# Nanobody variants against a TIGR04076 family protein

The target was a TIGR04076 family protein from Actinomycetota, and the sequence used may represent one domain of it. Its binding site combined helices, strands and loops, with both hydrophobic and charged side chains.

Target sequence: MLPGSERVRVVVEKIDEMRGSGRVGDSFEVNGTALTLPPGGTFCPEALAVVLPIVVMRQSPLPADSWLIRKPWICGADARENLVMRVEGLDADEQESTEPGTEVTE

Starting nanobody (VHH): EVQLVESGGRLVRTGGSLRLSCAASGLISPLSMMSWFRQAPGKEREVVADIYWGNGGTWHADFVKGRFTISRDNAKNTVYLQMNSLKPEDTAVYYCARHDLRGYQEPDHWGQGTQVTVSS

In silico complex, binder last:
Amino acid sequence: MLPGSERVRVVVEKIDEMRGSGRVGDSFEVNGTALTLPPGGTFCPEALAVVLPIVVMRQSPLPADSWLIRKPWICGADARENLVMRVEGLDADEQESTEPGTEVTE
Amino acid sequence: EVQLVESGGRLVRTGGSLRLSCAASGLISPLSMMSWFRQAPGKEREVVADIYWGNGGTWHADFVKGRFTISRDNAKNTVYLQMNSLKPEDTAVYYCARHDLRGYQEPDHWGQGTQVTVSS
Repeated sequence: MLPGSERVRVVVEKIDEMRGSGRVGDSFEVNGTALTLPPGGTFCPEALAVVLPIVVMRQSPLPADSWLIRKPWICGADARENLVMRVEGLDADEQESTEPGTEVTE
Repeated sequence: EVQLVESGGRLVRTGGSLRLSCAASGLISPLSMMSWFRQAPGKEREVVADIYWGNGGTWHADFVKGRFTISRDNAKNTVYLQMNSLKPEDTAVYYCARHDLRGYQEPDHWGQGTQVTVSS
């Protein structure tokens, strides 16, 4: 079992067809029970509703082979938009990822 | 409907190498996660490696890190598992699987499996 990550970030990585206000790069963080956005930022409420339960699961202890560790991408509900979000455990990922400058995009 | 066919499993000696292939019958969506699982006799099926078709990102289980590498050929709709430094405990039936990011946390398509046997 890996410890959960108290700090979790969600980032929109891909949108096939923009149908709402969501944009690639939109993000939010949850630290414990507090959700924050970057200054001036917004986040699509439909995508938020899909991903929030996943954030809570990511904050809990997980097996090392949990799908949240293996495949940290979640797709939004709109099948034409196919908005893909990445869920990062900022506490746990810091322990695993020690390479500065490693590209995480694309 | 996608069909997955594994191949390449065989008997090899400890320390040897082997490459498994998994051919998909149609296009693999960029929303797909493709995986290798294995099941040894008397054990539960366990995940070995994943590749996200959208960006090529991979994950490998700790028990195979540094020894096994998942990869793909997009043009052929094919997933590979390169297996190096093989050990007797790697003996198992290896399965290819697909998971669609839109709906399922578990794979929705499985291949029939290919047997890998590592002799001491």

All structures and outcomes here were computed from models of the interface, and none was measured. Residues are numbered sequentially along each chain, without an antibody numbering scheme. Each step mutated the current lead, the best nanobody so far, in its binding loops (CDR1, CDR2 and CDR3) and was judged against that lead.

## Step 1: N55I

N55I, in CDR2, was expected to reduce affinity. It exchanged a polar amide for a branched hydrocarbon, but neither the starting nanobody nor the variant could be placed reliably on the target, so no contact explained the difference. The starting design remained the current lead.

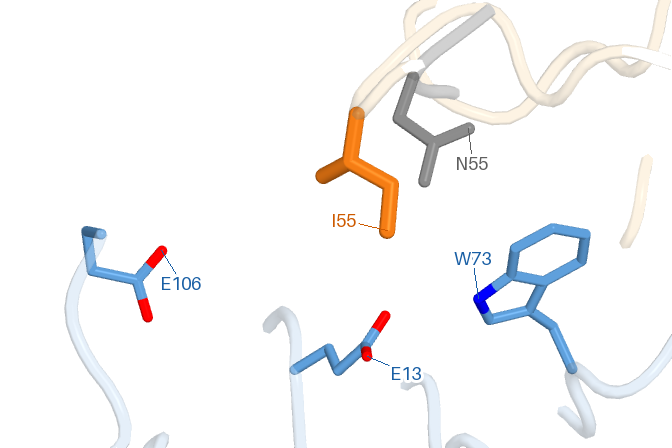
N55I is shown near target E13, W73 and E106, with the old side chain in gray, the new one in orange and target residues in blue. Here and below, any dashes link polar atoms that lie close in one sampled model; only those that persist from model to model count as bonds in the text.

## Step 2: M33V and Y52V

Pairing M33V in CDR1 with Y52V in CDR2 lowered the predicted affinity. Both mutations shortened a side chain and may have removed useful surface. With the binding geometry uncertain before and after, neither could be singled out, and the pair was dropped.

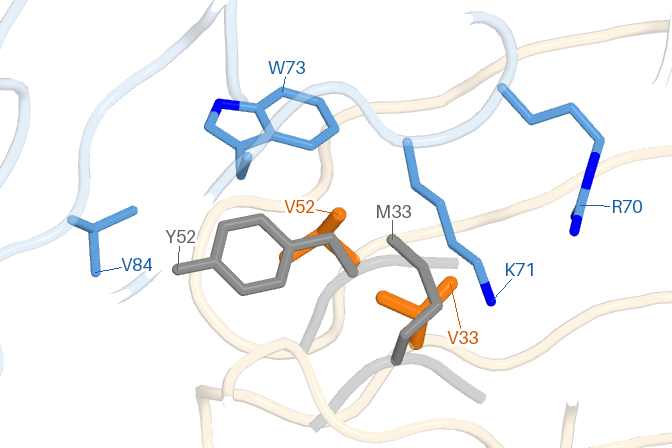
M33V and Y52V are shown with target R70, K71, W73 and V84.

## Step 3: H99E

The CDR3 mutation H99E was expected to enhance affinity. The nanobody now took a well-defined position, in which its E99 lay against target K71 and formed a salt bridge with it. Glutamate offers a lysine the negative charge that histidine lacks, a likely reason for the gain. This variant became the current lead.

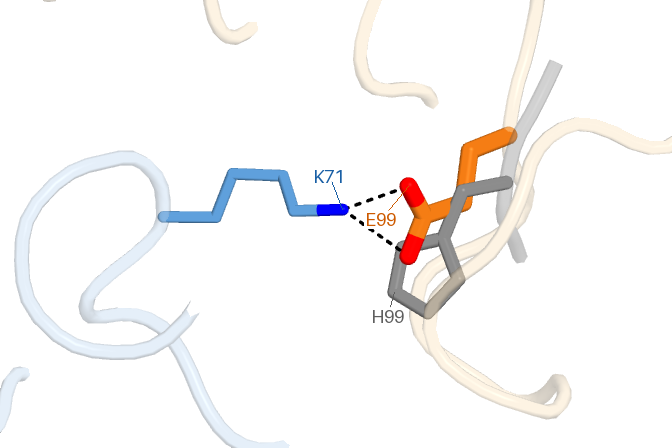
H99E is shown beside target K71.

## Step 4: N55H

With N55H in CDR2, predicted affinity fell sharply. In the current lead, N55 formed a hydrogen bond to E13 on a target strand, whereas the variant had no dependable placement. The bulkier ring may have been unable to reproduce the amide's bond, which the isoleucine of step 1 could not have made at all. Asparagine stayed.

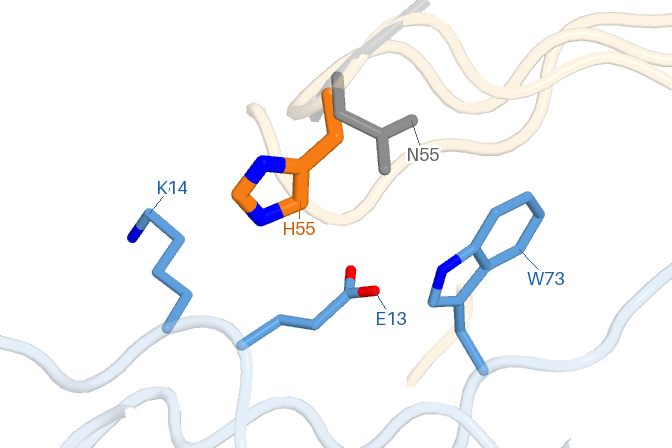
N55H is shown with target E13, K14 and W73.

## Step 5: G57L and L101E

Together, G57L in CDR2 and L101E in CDR3 were expected to reduce affinity greatly. Binder L101 had rested on target W73, which G57 only grazed, and the mutated nanobody no longer settled into a clear orientation. A carboxylate would suit this aromatic surface poorly, but leucine at 57 might also have strained its loop. Neither mutation was kept.

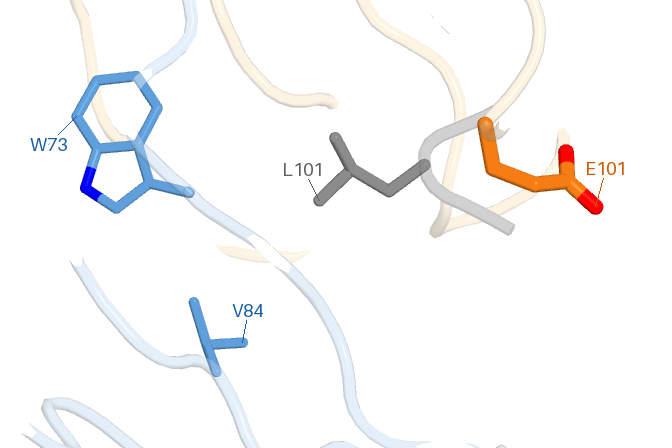
L101E is shown with target W73 and V84.

## Step 6: Y52L and Q105L

A large loss of predicted affinity followed Y52L in CDR2 and Q105L in CDR3. In the current lead, Y52 lay against target W73, while Q105 contacted target W67 and made a backbone hydrogen bond with target K71. The variant's placement was too uncertain to assign contacts. Losing either the aromatic ring or the glutamine could have been responsible, and both were retained.

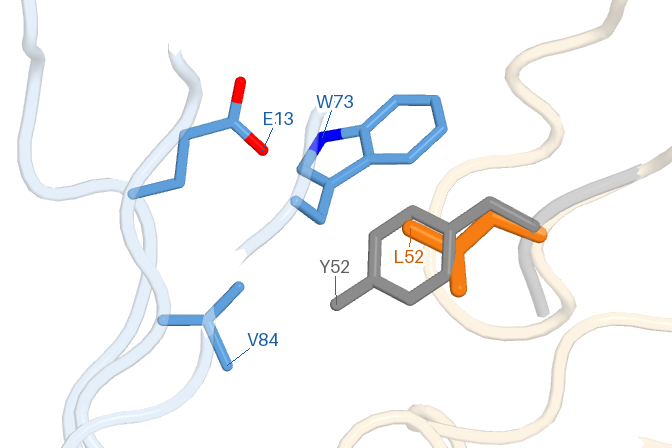
Y52L is shown with target E13, W73 and V84, with the variant overlaid on the earlier design's pose.

## Step 7: L101I

L101I, in CDR3, was expected to enhance affinity. Leucine had contacted target W73, whereas isoleucine met V84, another strand residue of the target. The two side chains are equal in size, but isoleucine branches closer to the backbone, so the gain probably reflected a better fit to this hydrophobic surface. The current lead now carried H99E and L101I.

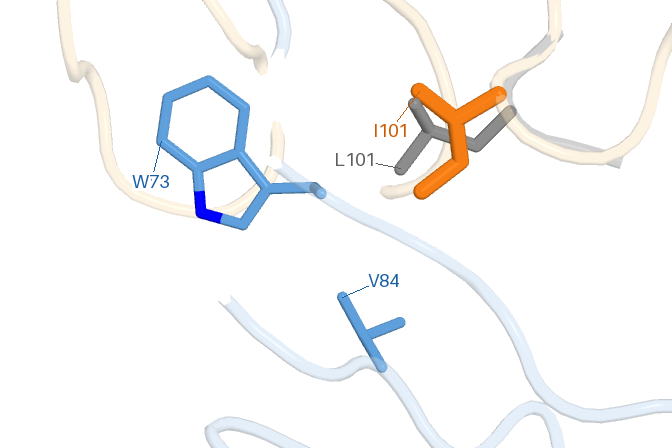
L101I is shown with target W73 and V84.

## Step 8: P30S

P30S, in CDR1, left predicted affinity essentially unchanged. Proline had only brushed target K14, and serine formed a hydrogen bond to it. An exposed hydrogen bond often just replaces bonds to water, which may be why the new contact brought no clear benefit. The mutation was not carried forward.

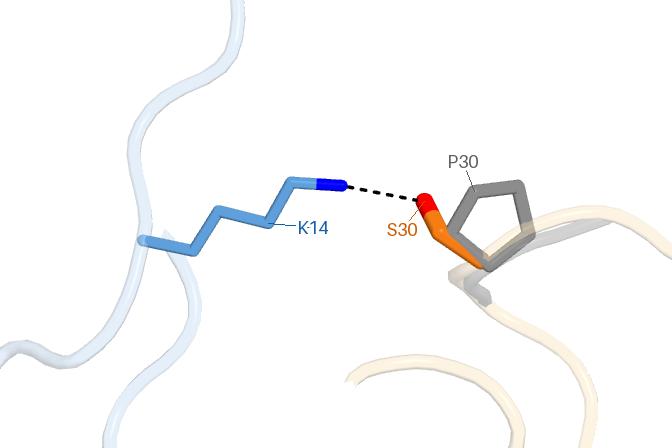
P30S is shown beside target K14, with the old binder overlaid on the new pose.

## Step 9: M33F and Q105G

M33F in CDR1, combined with Q105G in CDR3, was expected to enhance affinity greatly. Like methionine, F33 contacted target K71 and W73, but its flat ring may have fitted the lysine's hydrocarbon stem and the tryptophan better. G105 gave up the glutamine's packing and backbone hydrogen bond, leaving only glancing contact with target W67 and K71.

Other binder residues adjusted. Y104 now reached target W67, R102 formed a hydrogen bond to the backbone of target G76, and D50 gained packing against target K71 as E99 lost it, although the E99 salt bridge remained. Glycine may have given CDR3 room to rearrange, but the two mutations were not tested separately. Both joined H99E and L101I in the current lead.

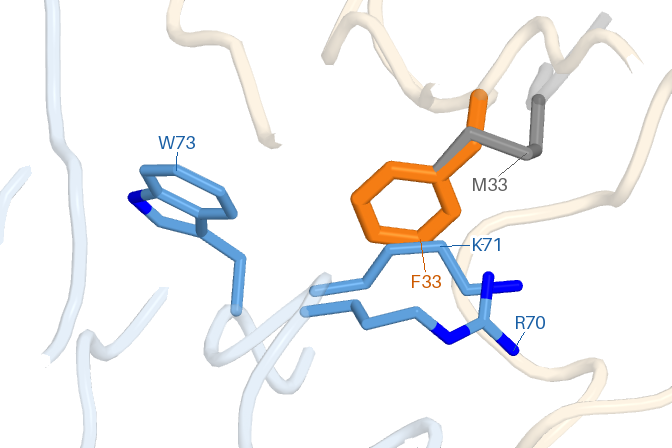
M33F is shown with target R70, K71 and W73.

## Step 10: G56K and G57S

The adjacent CDR2 mutations G56K and G57S were expected to leave affinity about the same. G56 had skimmed target P100, and the lysine found no consistent partner. Serine at 57 turned a marginal contact with target W73 into packing. The loop appeared to tolerate these side chains without profiting from them, and the current lead kept both glycines.

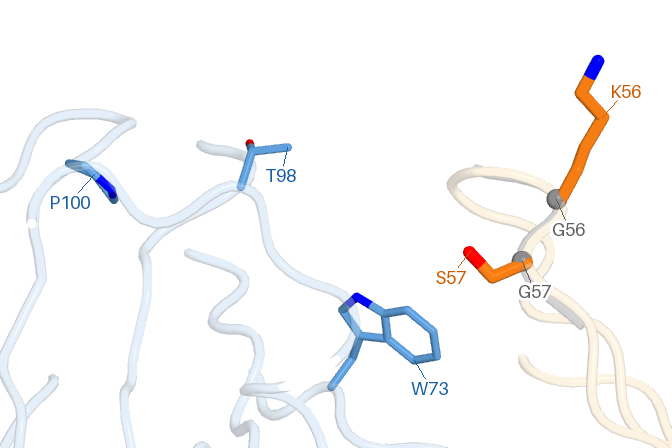
G56K and G57S are shown with target W73, T98 and P100.

## Step 11: D50N and Y52I

Predicted affinity dropped steeply with D50N and Y52I, both in CDR2. Binder D50 had contacted target R70 and K71, forming a salt bridge with the arginine, while Y52 had leaned on target W73. The variant could not be positioned with confidence. Asparagine preserved the aspartate's shape but removed its charge, and isoleucine removed an aromatic face. Either loss could have mattered, and the pair was discarded.

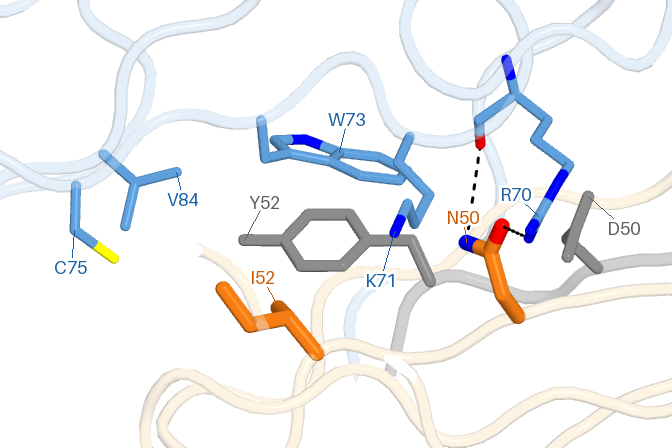
D50N and Y52I are shown with target R70, K71, W73, C75 and V84.

## Step 12: G57Y and Y104G

G57Y in CDR2 and Y104G in CDR3 were jointly expected to reduce affinity severely. Binder Y104 had covered a hydrophobic patch of target I54, W67 and I74, where glycine made no lasting contact. The hydrogen bond from binder R102 to target G76 also disappeared. Y57 did pack against target W73, so one plausible reading is that this added contact could not offset the uncovered patch. The current lead was unchanged.

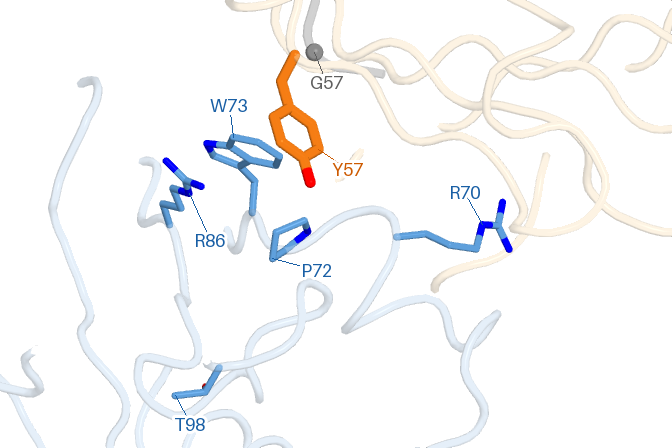
G57Y is shown with target R70, P72, W73, R86 and T98.

## Step 13: F33E

F33E, in CDR1, caused a large fall in predicted affinity. Glutamate still touched target K71 and W73, but three other contacts were lost: binder D50 with target K71, binder I101 with target C75, and the hydrogen bond from binder R102 to target G76. Unlike glutamate at 99, it formed no salt bridge with the lysine. This position seemed to need a nonpolar surface despite the nearby positive charge, and phenylalanine stayed.

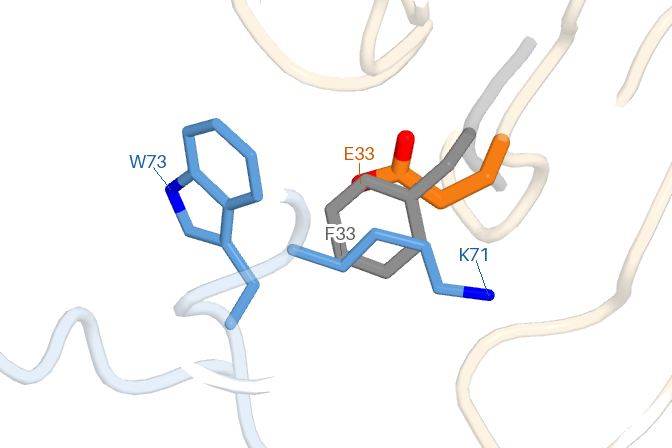
F33E is shown with target K71 and W73.

## Step 14: Y52S

On its own, the CDR2 mutation Y52S was expected to reduce affinity greatly. Tyrosine had packed against target W73, but serine made no stable contact, and the nanobody shifted on the target. This isolated the importance of position 52 and suggested that the ring helped orient the binder. It also fitted the losses in the pairs containing valine, leucine or isoleucine there. Tyrosine was retained.

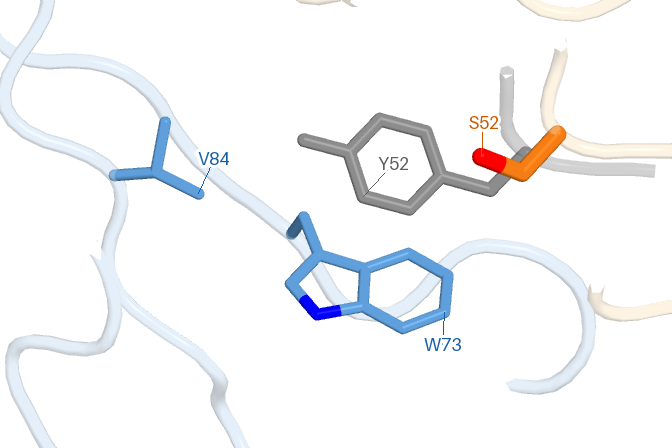
Y52S is shown with target W73 and V84.

## Step 15: I101F and Y104I

Combining I101F and Y104I in CDR3 gave a much lower predicted affinity. Binder I101 had nestled against target W73, C75 and V84, and binder Y104 against target I54, W67 and I74. No trustworthy arrangement emerged for the variant, which was set aside. Both replacements were hydrophobic, so size and shape probably mattered: phenylalanine may have crowded one site, or isoleucine underfilled the other.

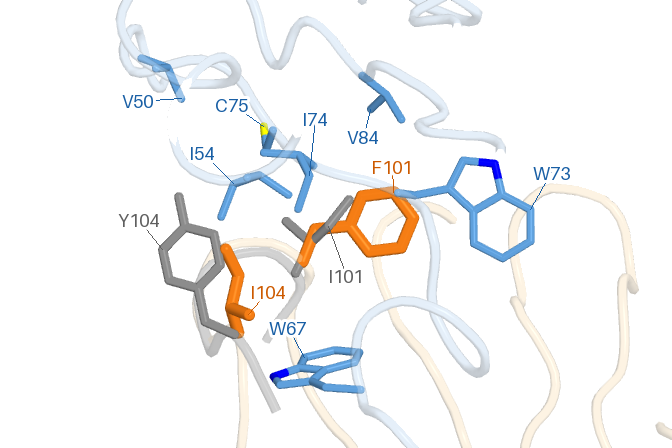
I101F and Y104I are shown with target V50, I54, W67, W73, I74, C75 and V84.

## Step 16: F33N

F33N, in CDR1, was expected to reduce affinity sharply. Asparagine kept contact with target K71 but not W73, and binder R102 again lost its hydrogen bond to target G76. Since a neutral polar residue also fared poorly, charge alone seemed unlikely to explain step 13. A large nonpolar side chain probably supported the surrounding interface, and F33 remained.

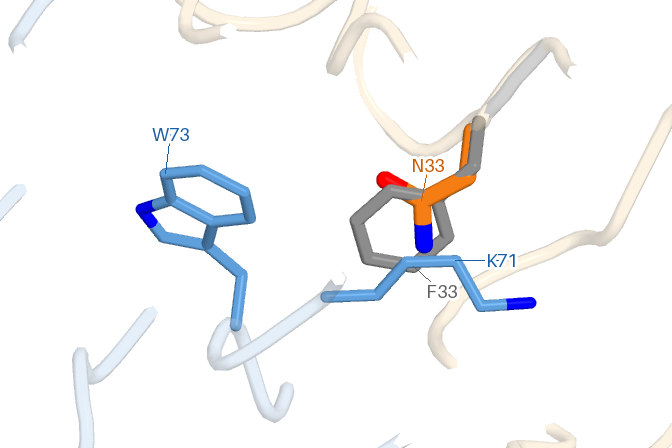
F33N is shown with target K71 and W73.

## The resulting design and the target's preferences

The best design overall was the lead from step 9, carrying M33F, H99E, L101I and Q105G. Its predicted affinity was far higher than that of the start, and its interface was modelled with confidence.

Final nanobody: EVQLVESGGRLVRTGGSLRLSCAASGLISPLSFMSWFRQAPGKEREVVADIYWGNGGTWHADFVKGRFTISRDNAKNTVYLQMNSLKPEDTAVYYCAREDIRGYGEPDHWGQGTQVTVSS

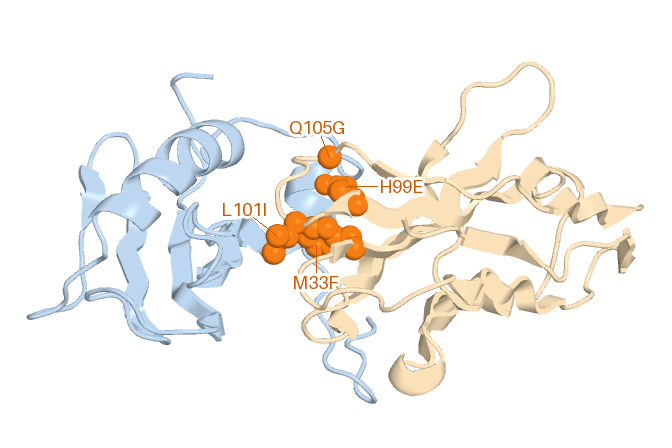
The whole final complex is shown with the target in pale blue, the binder in pale orange and the side chains that differ from the start as orange spheres.

The predictions favored well-fitted nonpolar surfaces around target W73: aromatic rings at binder positions 33 and 52, and isoleucine at 101, which also reached target C75 and V84. They favored acidic partners for the target's basic pair, with binder E99 bridging to K71 and binder D50 to R70. Binder Y104 covered target I54, W67 and I74, with glycine beside it at 105. The evidence for positions 50, 104 and 105 came only from paired mutations and was therefore less certain.

Several unmutated binder residues completed the interface. R102 contacted target C75 and hydrogen-bonded to target G76 and N82, L31 also met N82, and W59 and framework V47 lay against target R70, with W59 reaching target D65 as well.

The predictions argued against polar residues at binder position 33, a small residue at 52, and isoleucine or histidine in place of N55. More tentatively, they disfavored neutralizing D50, shrinking Y104, or putting a charge or a larger ring at 101. Extra contacts from positions 30 and 57 came with no clear gain, so the models favored refining shape and charge at the center of the site over adding contacts around it.